# Side-chain variants of a minibinder against protein lgg

Protein lgg belongs to the Atg8 family of small, ubiquitin-like autophagy proteins. The site considered here is made mostly of loops, with contributions from the target's N-terminal helices and its strands.

Target sequence: MAFSGYIPTFKERHSFAARAKDASEARQQQPNKIPVVIERFEGEKYLPLLDRCKFLVPDHITIAELMQIVRRRLQLHPDQTFFLLVNEKSMVSNSMNMYQLYQQEADQDGFLYMVYTSQPAFGSIK

Starting binder, 82 residues: PSELLRRVYEIAEEYVEEGKISGNYRMRIIEEINFPGYSQLVVLLVDENGDAETVVIIVEDKDELEELKRELFEIEEEQARQ

Predicted structure:
Amino acid sequence: MAFSGYIPTFKERHSFAARAKDASEARQQQPNKIPVVIERFEGEKYLPLLDRCKFLVPDHITIAELMQIVRRRLQLHPDQTFFLLVNEKSMVSNSMNMYQLYQQEADQDGFLYMVYTSQPAFGSIK
Amino acid sequence: PSELLRRVYEIAEEYVEEGKISGNYRMRIIEEINFPGYSQLVVLLVDENGDAETVVIIVEDKDELEELKRELFEIEEEQARQ
């Protein structure tokens, strides 16, 4: 059977109210962790899917450290290109920690949204 | 049920325990992604309230992949009759 190739996003699978409740509860229970949704860029053709998209990430780790965690979870070869984008189109300093990033880029529902891609041109568009 | 199907149910039940979907859910395959040496099969879970989650299963053995697909197609057909 041929499949459409479209995988619904976290925002498409859950209402705003459900997502907001989820993020709020996570932060109340673990205030030193940032609730993050990490998904594959919709146009990505080379990188595999993560087995889940929702993560609680220590607020003190840097974006560079998070990128390494995601690379390991995807079991990428060292030569595979990999970029992590915030809010689908923003690139930020790799040295910024997750607390700083959350304060600047968190969604209204309380999650920090990220996408990963193998193509650097998408990180420069918009 | 195959070992892979058991793993799909284990992940689905984790979502139920976390409150992401209810225990009354349907499942169907929505995507197959093939790489050298393995495939990813994406199973969509949708409960009676319209809440949804995905299960991503990595399968290296092509015979196991085809068995899992057949099992999931039969489950989808059974669910449609209910």
């Amino acid at each position: 059977m041929a499949f459409s190739g479209y995988i619904p996003t976290f925002k498409e699978r859950h209402s705003f109210a459900a997502r907001a409740k989820d993020a709020s509860e996570a932060r109340q229970q673990q205030p030193n962790k940032i609730p993050v949704v990490i998904e594959r860029f919709e146009g990505e053709k080379y990188l595999p899917l993560l087995d889940r998209c929702k993560f609680l990430v220590p607020d003190h780790i840097t974006i560079a450290e998070l990128m390494q965690i995601v690379r390991r979870r995807l079991q990428l070869h060292p030569d595979q290109t990999f970029f992590l984008l915030v809010n689908e189109k923003s690139m930020v300093s790799n040295s910024m920690n997750m607390y700083q990033l959350y304060q600047q880029e968190a969604d209204q529902d309380g999650f920090l949204y990220m996408v990963y891609t193998s193509q650097p041109a998408f990180g420069s568009i918009k | 049920p195959s070992e892979l199907l058991r793993r799909v149910y284990e992940i689905a039940e984790e979502y139920v325990e976390e409150g992401k979907i209810s225990g009354n859910y349907r499942m169907r395959i929505i995507e197959e992604i093939n790489f050298p040496g393995y495939s990813q099969l994406v199973v969509l879970l949708v409960d009676e309230n319209g809440d949804a989650e995905t299960v991503v299963i990595i399968v290296e053995d092509k015979d196991e992949l085809e068995e899992l697909k057949r099992e999931l197609f039969e489950i989808e057909e059974e669910q449609a009759r209910q």

The site includes the target's N-terminal segment (F3 to P8), a polar patch (R13, H14 and S15), a largely hydrophobic loop stretch (L47, P48 and L49) and the charged residues D22 and K54. Each step makes one mutation in the binder and ranks the variant against the running best. All structures and effects on binding are computed, not measured.

## The polar patch and the hydrophobic loop

Step 1 makes E53W in binder strand 3, and predicted affinity falls. The glutamate forms a salt bridge with target R13 and both hydrogen-bonds to and lies against target H14. With tryptophan, the binder cannot be placed reliably. Losing the negative charge beside an arginine is a plausible cause, and the added bulk may contribute.

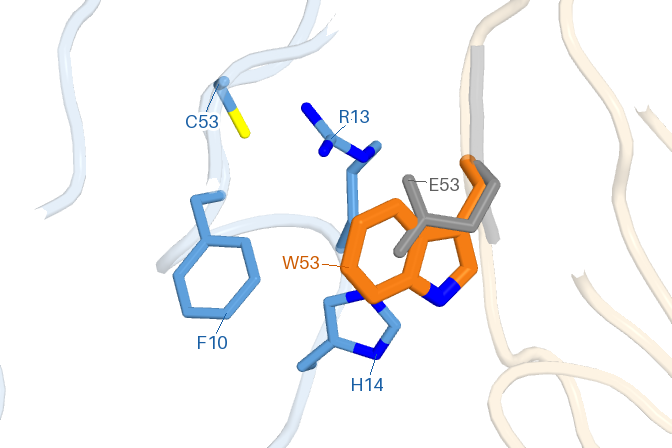
E53W laid onto the earlier design's pose, with the old side chain gray, the new one orange and target F10, R13, H14 and C53 blue. Here and below, any dashes link polar atoms that lie close in one sampled model; a bond that most other predictions lack is treated as absent in the text.

In step 2, F35W in strand 1 is expected to give a much weaker binder. The phenylalanine rests against target L47 and P48, a nonpolar surface well suited to its ring. The variant's position on the target is uncertain, so it is only an inference that the larger indole fits this loop poorly.

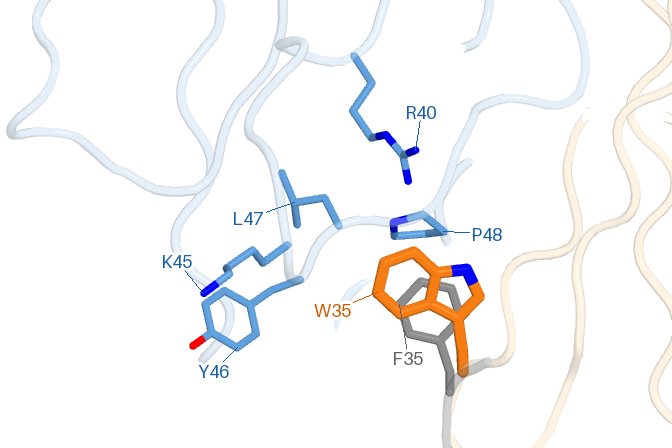
F35W beside target R40, K45, Y46, L47 and P48.

Step 3 tries E53D, and predicted affinity is far lower. Aspartate keeps the charge but is one methylene shorter, and no dependable complex emerges. Charge alone therefore seems insufficient: the side chain probably also needs glutamate's length to reach target R13 and H14.

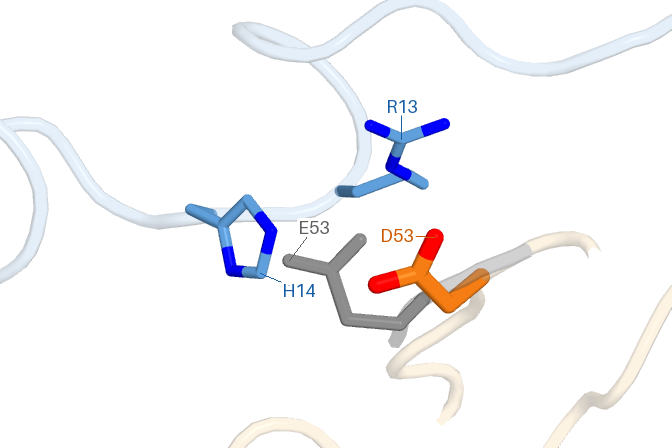
E53D with target R13 and H14.

Step 4 makes D51E in binder strand 3, and predicted affinity rises. The aspartate only grazes target R13, whereas the glutamate forms a hydrogen bond with target H14. The extra methylene apparently brings the carboxylate within range of a partner. This variant becomes the running best.

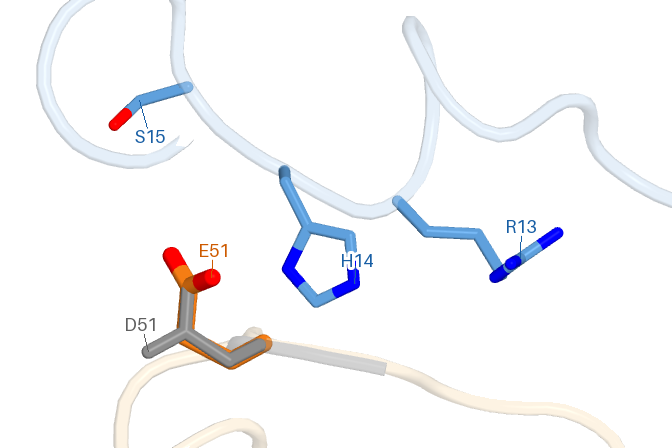
Binder mutation D51E near target R13, H14 and S15.

## The binder's strands across the site

With E31A in strand 1, step 5 raises predicted affinity greatly. The glutamate lies against target G5 and I7 and hydrogen-bonds to the G5 backbone. Alanine gives up that bond but still touches both residues. A methyl group may let the strand settle against the target without the cost of stripping water from a carboxylate. E31A is carried forward with D51E.

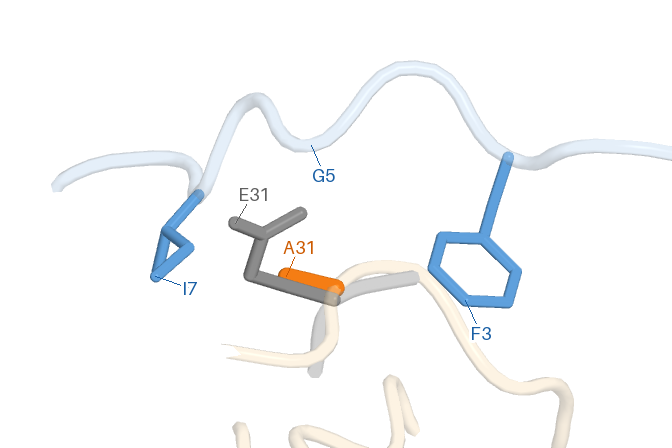
E31A alongside target F3, G5 and I7.

Step 6 repeats E53W on this new background, and predicted affinity falls sharply. In the running best, E53 still has its salt bridge to target R13 and its hydrogen bond to target H14, while the tryptophan variant again lacks a trustworthy placement. The mutations at binder positions 31 and 51 do not appear to make this glutamate dispensable.

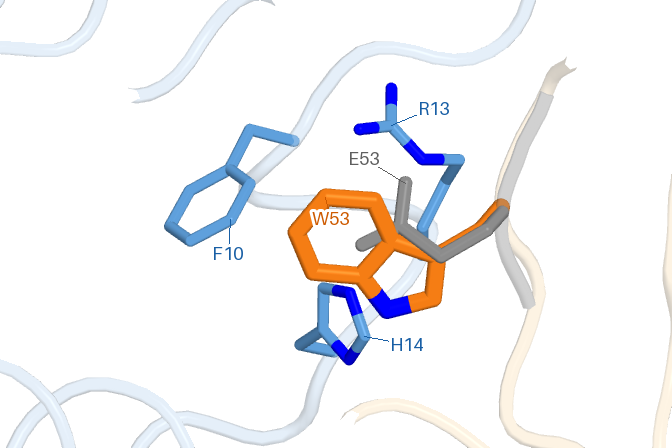
E53W superimposed on the earlier design's pose, with target F10, R13 and H14.

Step 7 introduces A31L, which is expected to be a far weaker binder. Leucine touches target G5 and I7 just as alanine does, so the contacts alone do not explain the result. Since both charged glutamate and nonpolar leucine rank well below alanine, size is the likely issue: there may be little room between this strand and the target.

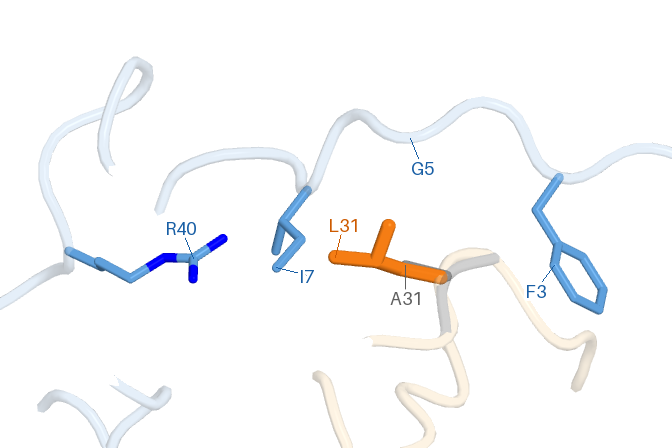
A31L among target F3, G5, I7 and R40.

In step 8, E53Q leaves predicted affinity much lower. Glutamine has about the reach of glutamate and can form hydrogen bonds, but it cannot make a salt bridge with target R13, and the modelled complex is uncertain. Together with the aspartate and tryptophan variants, this suggests that binder position 53 needs both charge and length.

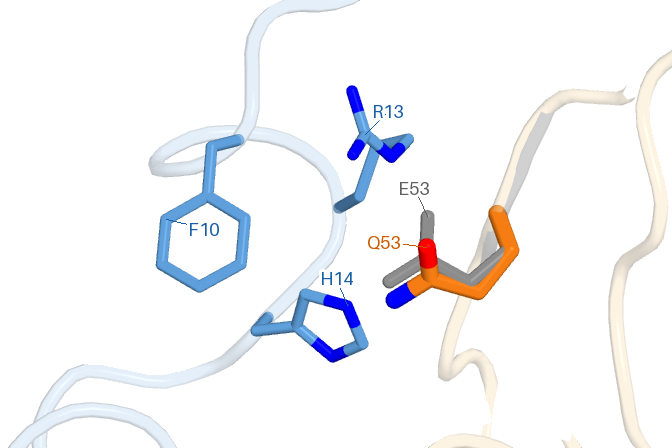
E53Q laid onto the earlier design's pose, near target F10, R13 and H14.

Step 9 makes Q40M in strand 2, and predicted affinity falls steeply. The glutamine sits against target P48 and L49 and hydrogen-bonds to the L49 backbone. Methionine is similar in size but has no amide, and the variant cannot be positioned with confidence. Even a hydrophobic loop exposes polar backbone groups, and pairing with one is probably important here.

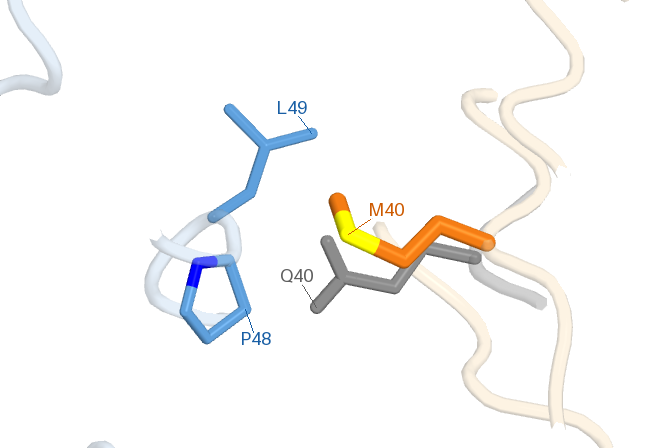
Q40M overlaid on the earlier design's pose, with target P48 and L49.

After I30Y in strand 1, step 10, predicted affinity is far lower. The isoleucine touches target I7, and its backbone hydrogen-bonds to the backbone of target G5. The tyrosine variant yields no reliable arrangement to compare, so the cause remains unclear. The running best still carries only D51E and E31A.

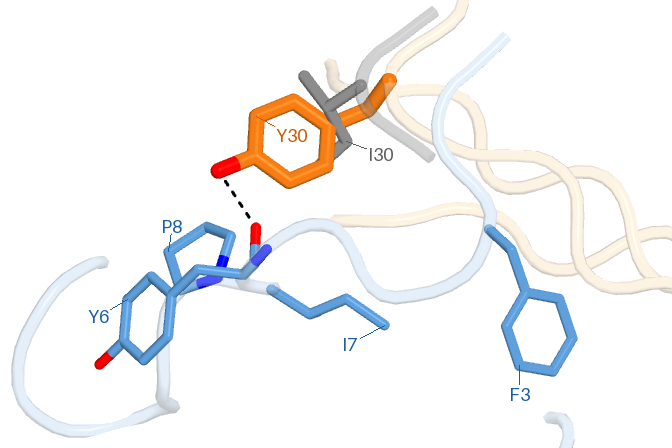
I30Y next to target F3, Y6, I7 and P8.

## The target's charged pair

Step 11 reverses a charge in a binder loop with K20D, and predicted affinity is higher. Lysine forms a salt bridge with target D22 but lies against the like-charged target K54. Aspartate swaps these relationships, bridging to K54 while sitting near the like-charged D22. Binder E51 also gains a hydrogen bond to target S15.

Each residue thus meets both attraction and repulsion. K54 may be the more influential neighbour, or the new bond at S15 may contribute. K20D joins the running best.

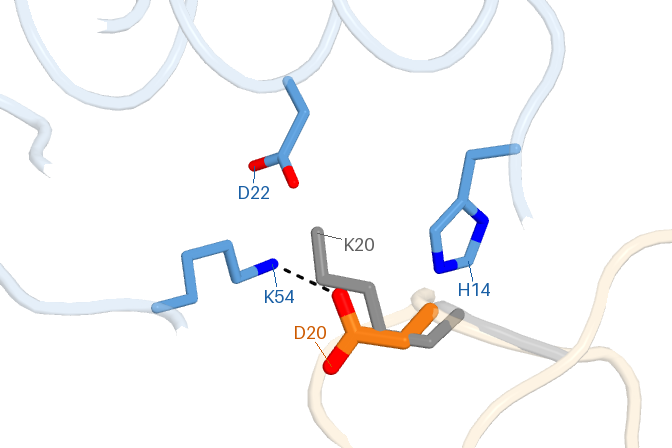
K20D with target H14, D22 and K54.

## Nonpolar contacts at the N-terminal segment and the loop

Step 12 places F73E in helix 2, and predicted affinity is about the same. Although F73 touches target M1 in the starting design, it has no consistent partner in the running best, and neither does the glutamate. That probably explains why so drastic a change in chemistry matters little. Binder A31 picks up a contact with target G5, but the mutation is not kept.

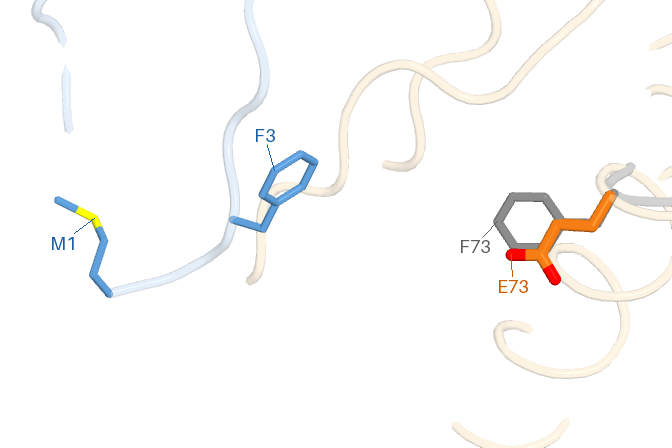
F73E shown with target M1 and F3.

In step 13, F35I leaves predicted affinity essentially unchanged. Isoleucine keeps the contact with target P48 and loses the one with target L47, while binder A31 again gains target G5. Set beside F35W, this suggests that an aromatic ring is optional here and that excess bulk is the greater risk. The running best retains F35.

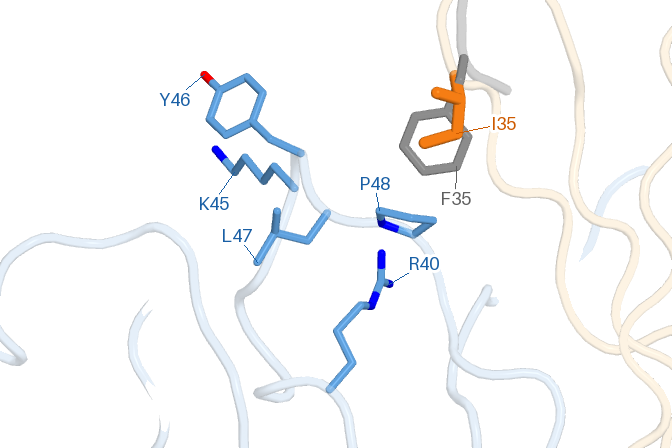
F35I beside target R40, K45, Y46, L47 and P48.

Step 14 makes I33F in strand 1, and predicted affinity holds steady. Isoleucine touches target L49, and phenylalanine additionally reaches target I7 and R40. Nearby, binder A31 trades target I7 for G5, and binder V42 comes against I7. The ring may be redistributing the packing more than improving it, and I33 stays.

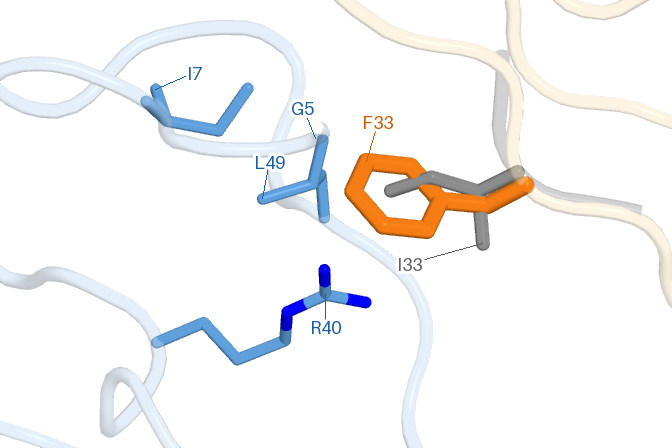
I33F among target G5, I7, R40 and L49.

The I29V variant of step 15 is expected to bind about as well as the running best. This strand 1 isoleucine has no persistent target contact at this stage, and valine only brushes target F3. Removing one carbon from such a peripheral side chain seems to cost little and add little. The mutation is not carried forward.

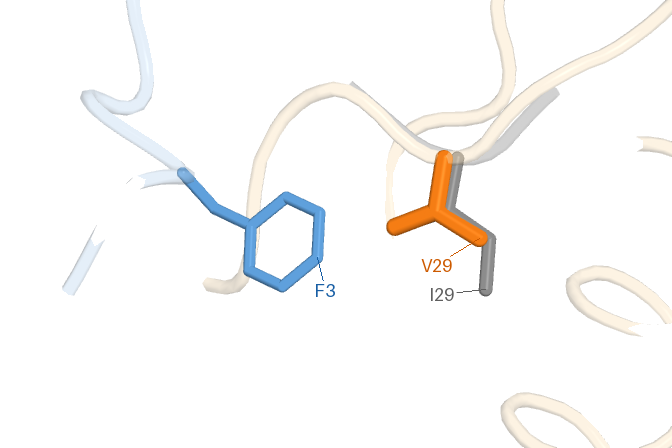
I29V with target F3.

Step 16 tries I30E, and predicted affinity stays level. The backbone hydrogen bond to target G5 survives, while the side chain exchanges its contact with target I7 for one with P8 and a hydrogen bond to S4. Binder A31 and V42 gain contacts with target G5 and I7, respectively. The new interactions may simply offset the lost one, and I30 is retained.

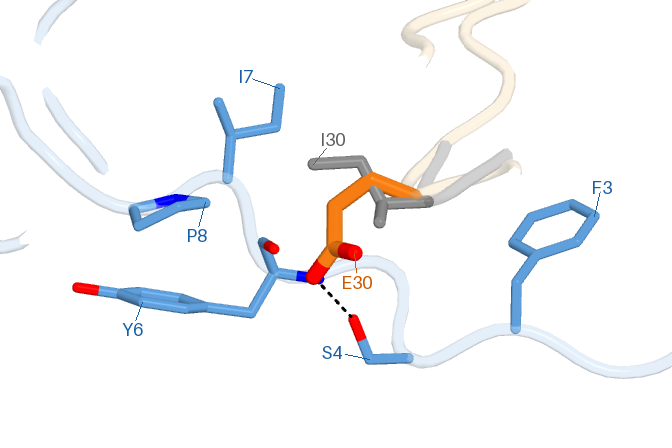
I30E near target F3, S4, Y6, I7 and P8.

With I30W in step 17, predicted affinity is again little changed. Tryptophan rests on target P8 and hydrogen-bonds to the backbone of target Y6, replacing isoleucine's interactions with G5 and I7. Target I7 also loses binder A31 and gains binder V42. The mutation is not kept, but because both a larger ring and a charged side chain are tolerated, neither bulk nor polarity alone explains the tyrosine result.

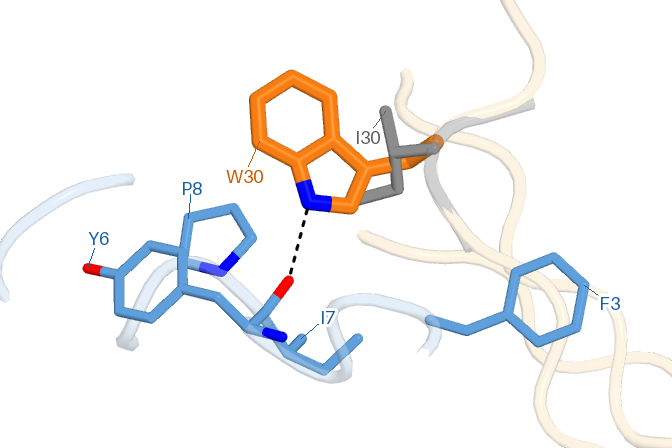
I30W next to target F3, Y6, I7 and P8.

## The interface as a whole

The best design of the series carries K20D, E31A and D51E, and it is expected to be a much stronger binder than the start. Its interface is modelled with confidence.

Final sequence: PSELLRRVYEIAEEYVEEGDISGNYRMRIIAEINFPGYSQLVVLLVDENGEAETVVIIVEDKDELEELKRELFEIEEEQARQ

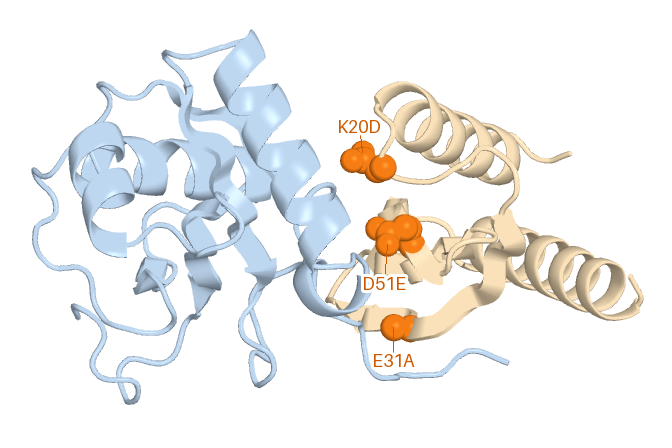
The whole final complex, with the target pale blue, the binder pale orange and the side chains that differ from the start as orange spheres.

At the target's polar patch, the predictions favor glutamate at binder positions 51 and 53. E53 pairs with target R13 and H14, E51 hydrogen-bonds to target H14 and S15, and the backbone of A52 bonds to the patch between them. Aspartate ranks lower at both positions, as do glutamine and tryptophan at 53. At binder position 20, aspartate facing target K54 is preferred over lysine. Binder E14 and Y15 also engage target R52, though no variant tests them.

Along the target's N-terminal segment, the binder makes backbone hydrogen bonds through I30 and E32, and the predictions favor a small alanine between them over glutamate or leucine. Position 30 accepts isoleucine, glutamate or tryptophan, but tyrosine is disfavored. Positions 29 and 73 are insensitive to the mutations tried.

At the target's hydrophobic loop, the predictions favor isoleucine or phenylalanine at binder positions 33 and 35, with glutamine at 40 to bond to the backbone of target L49. They argue against enlarging position 35 to tryptophan or giving up the amide at 40 for methionine.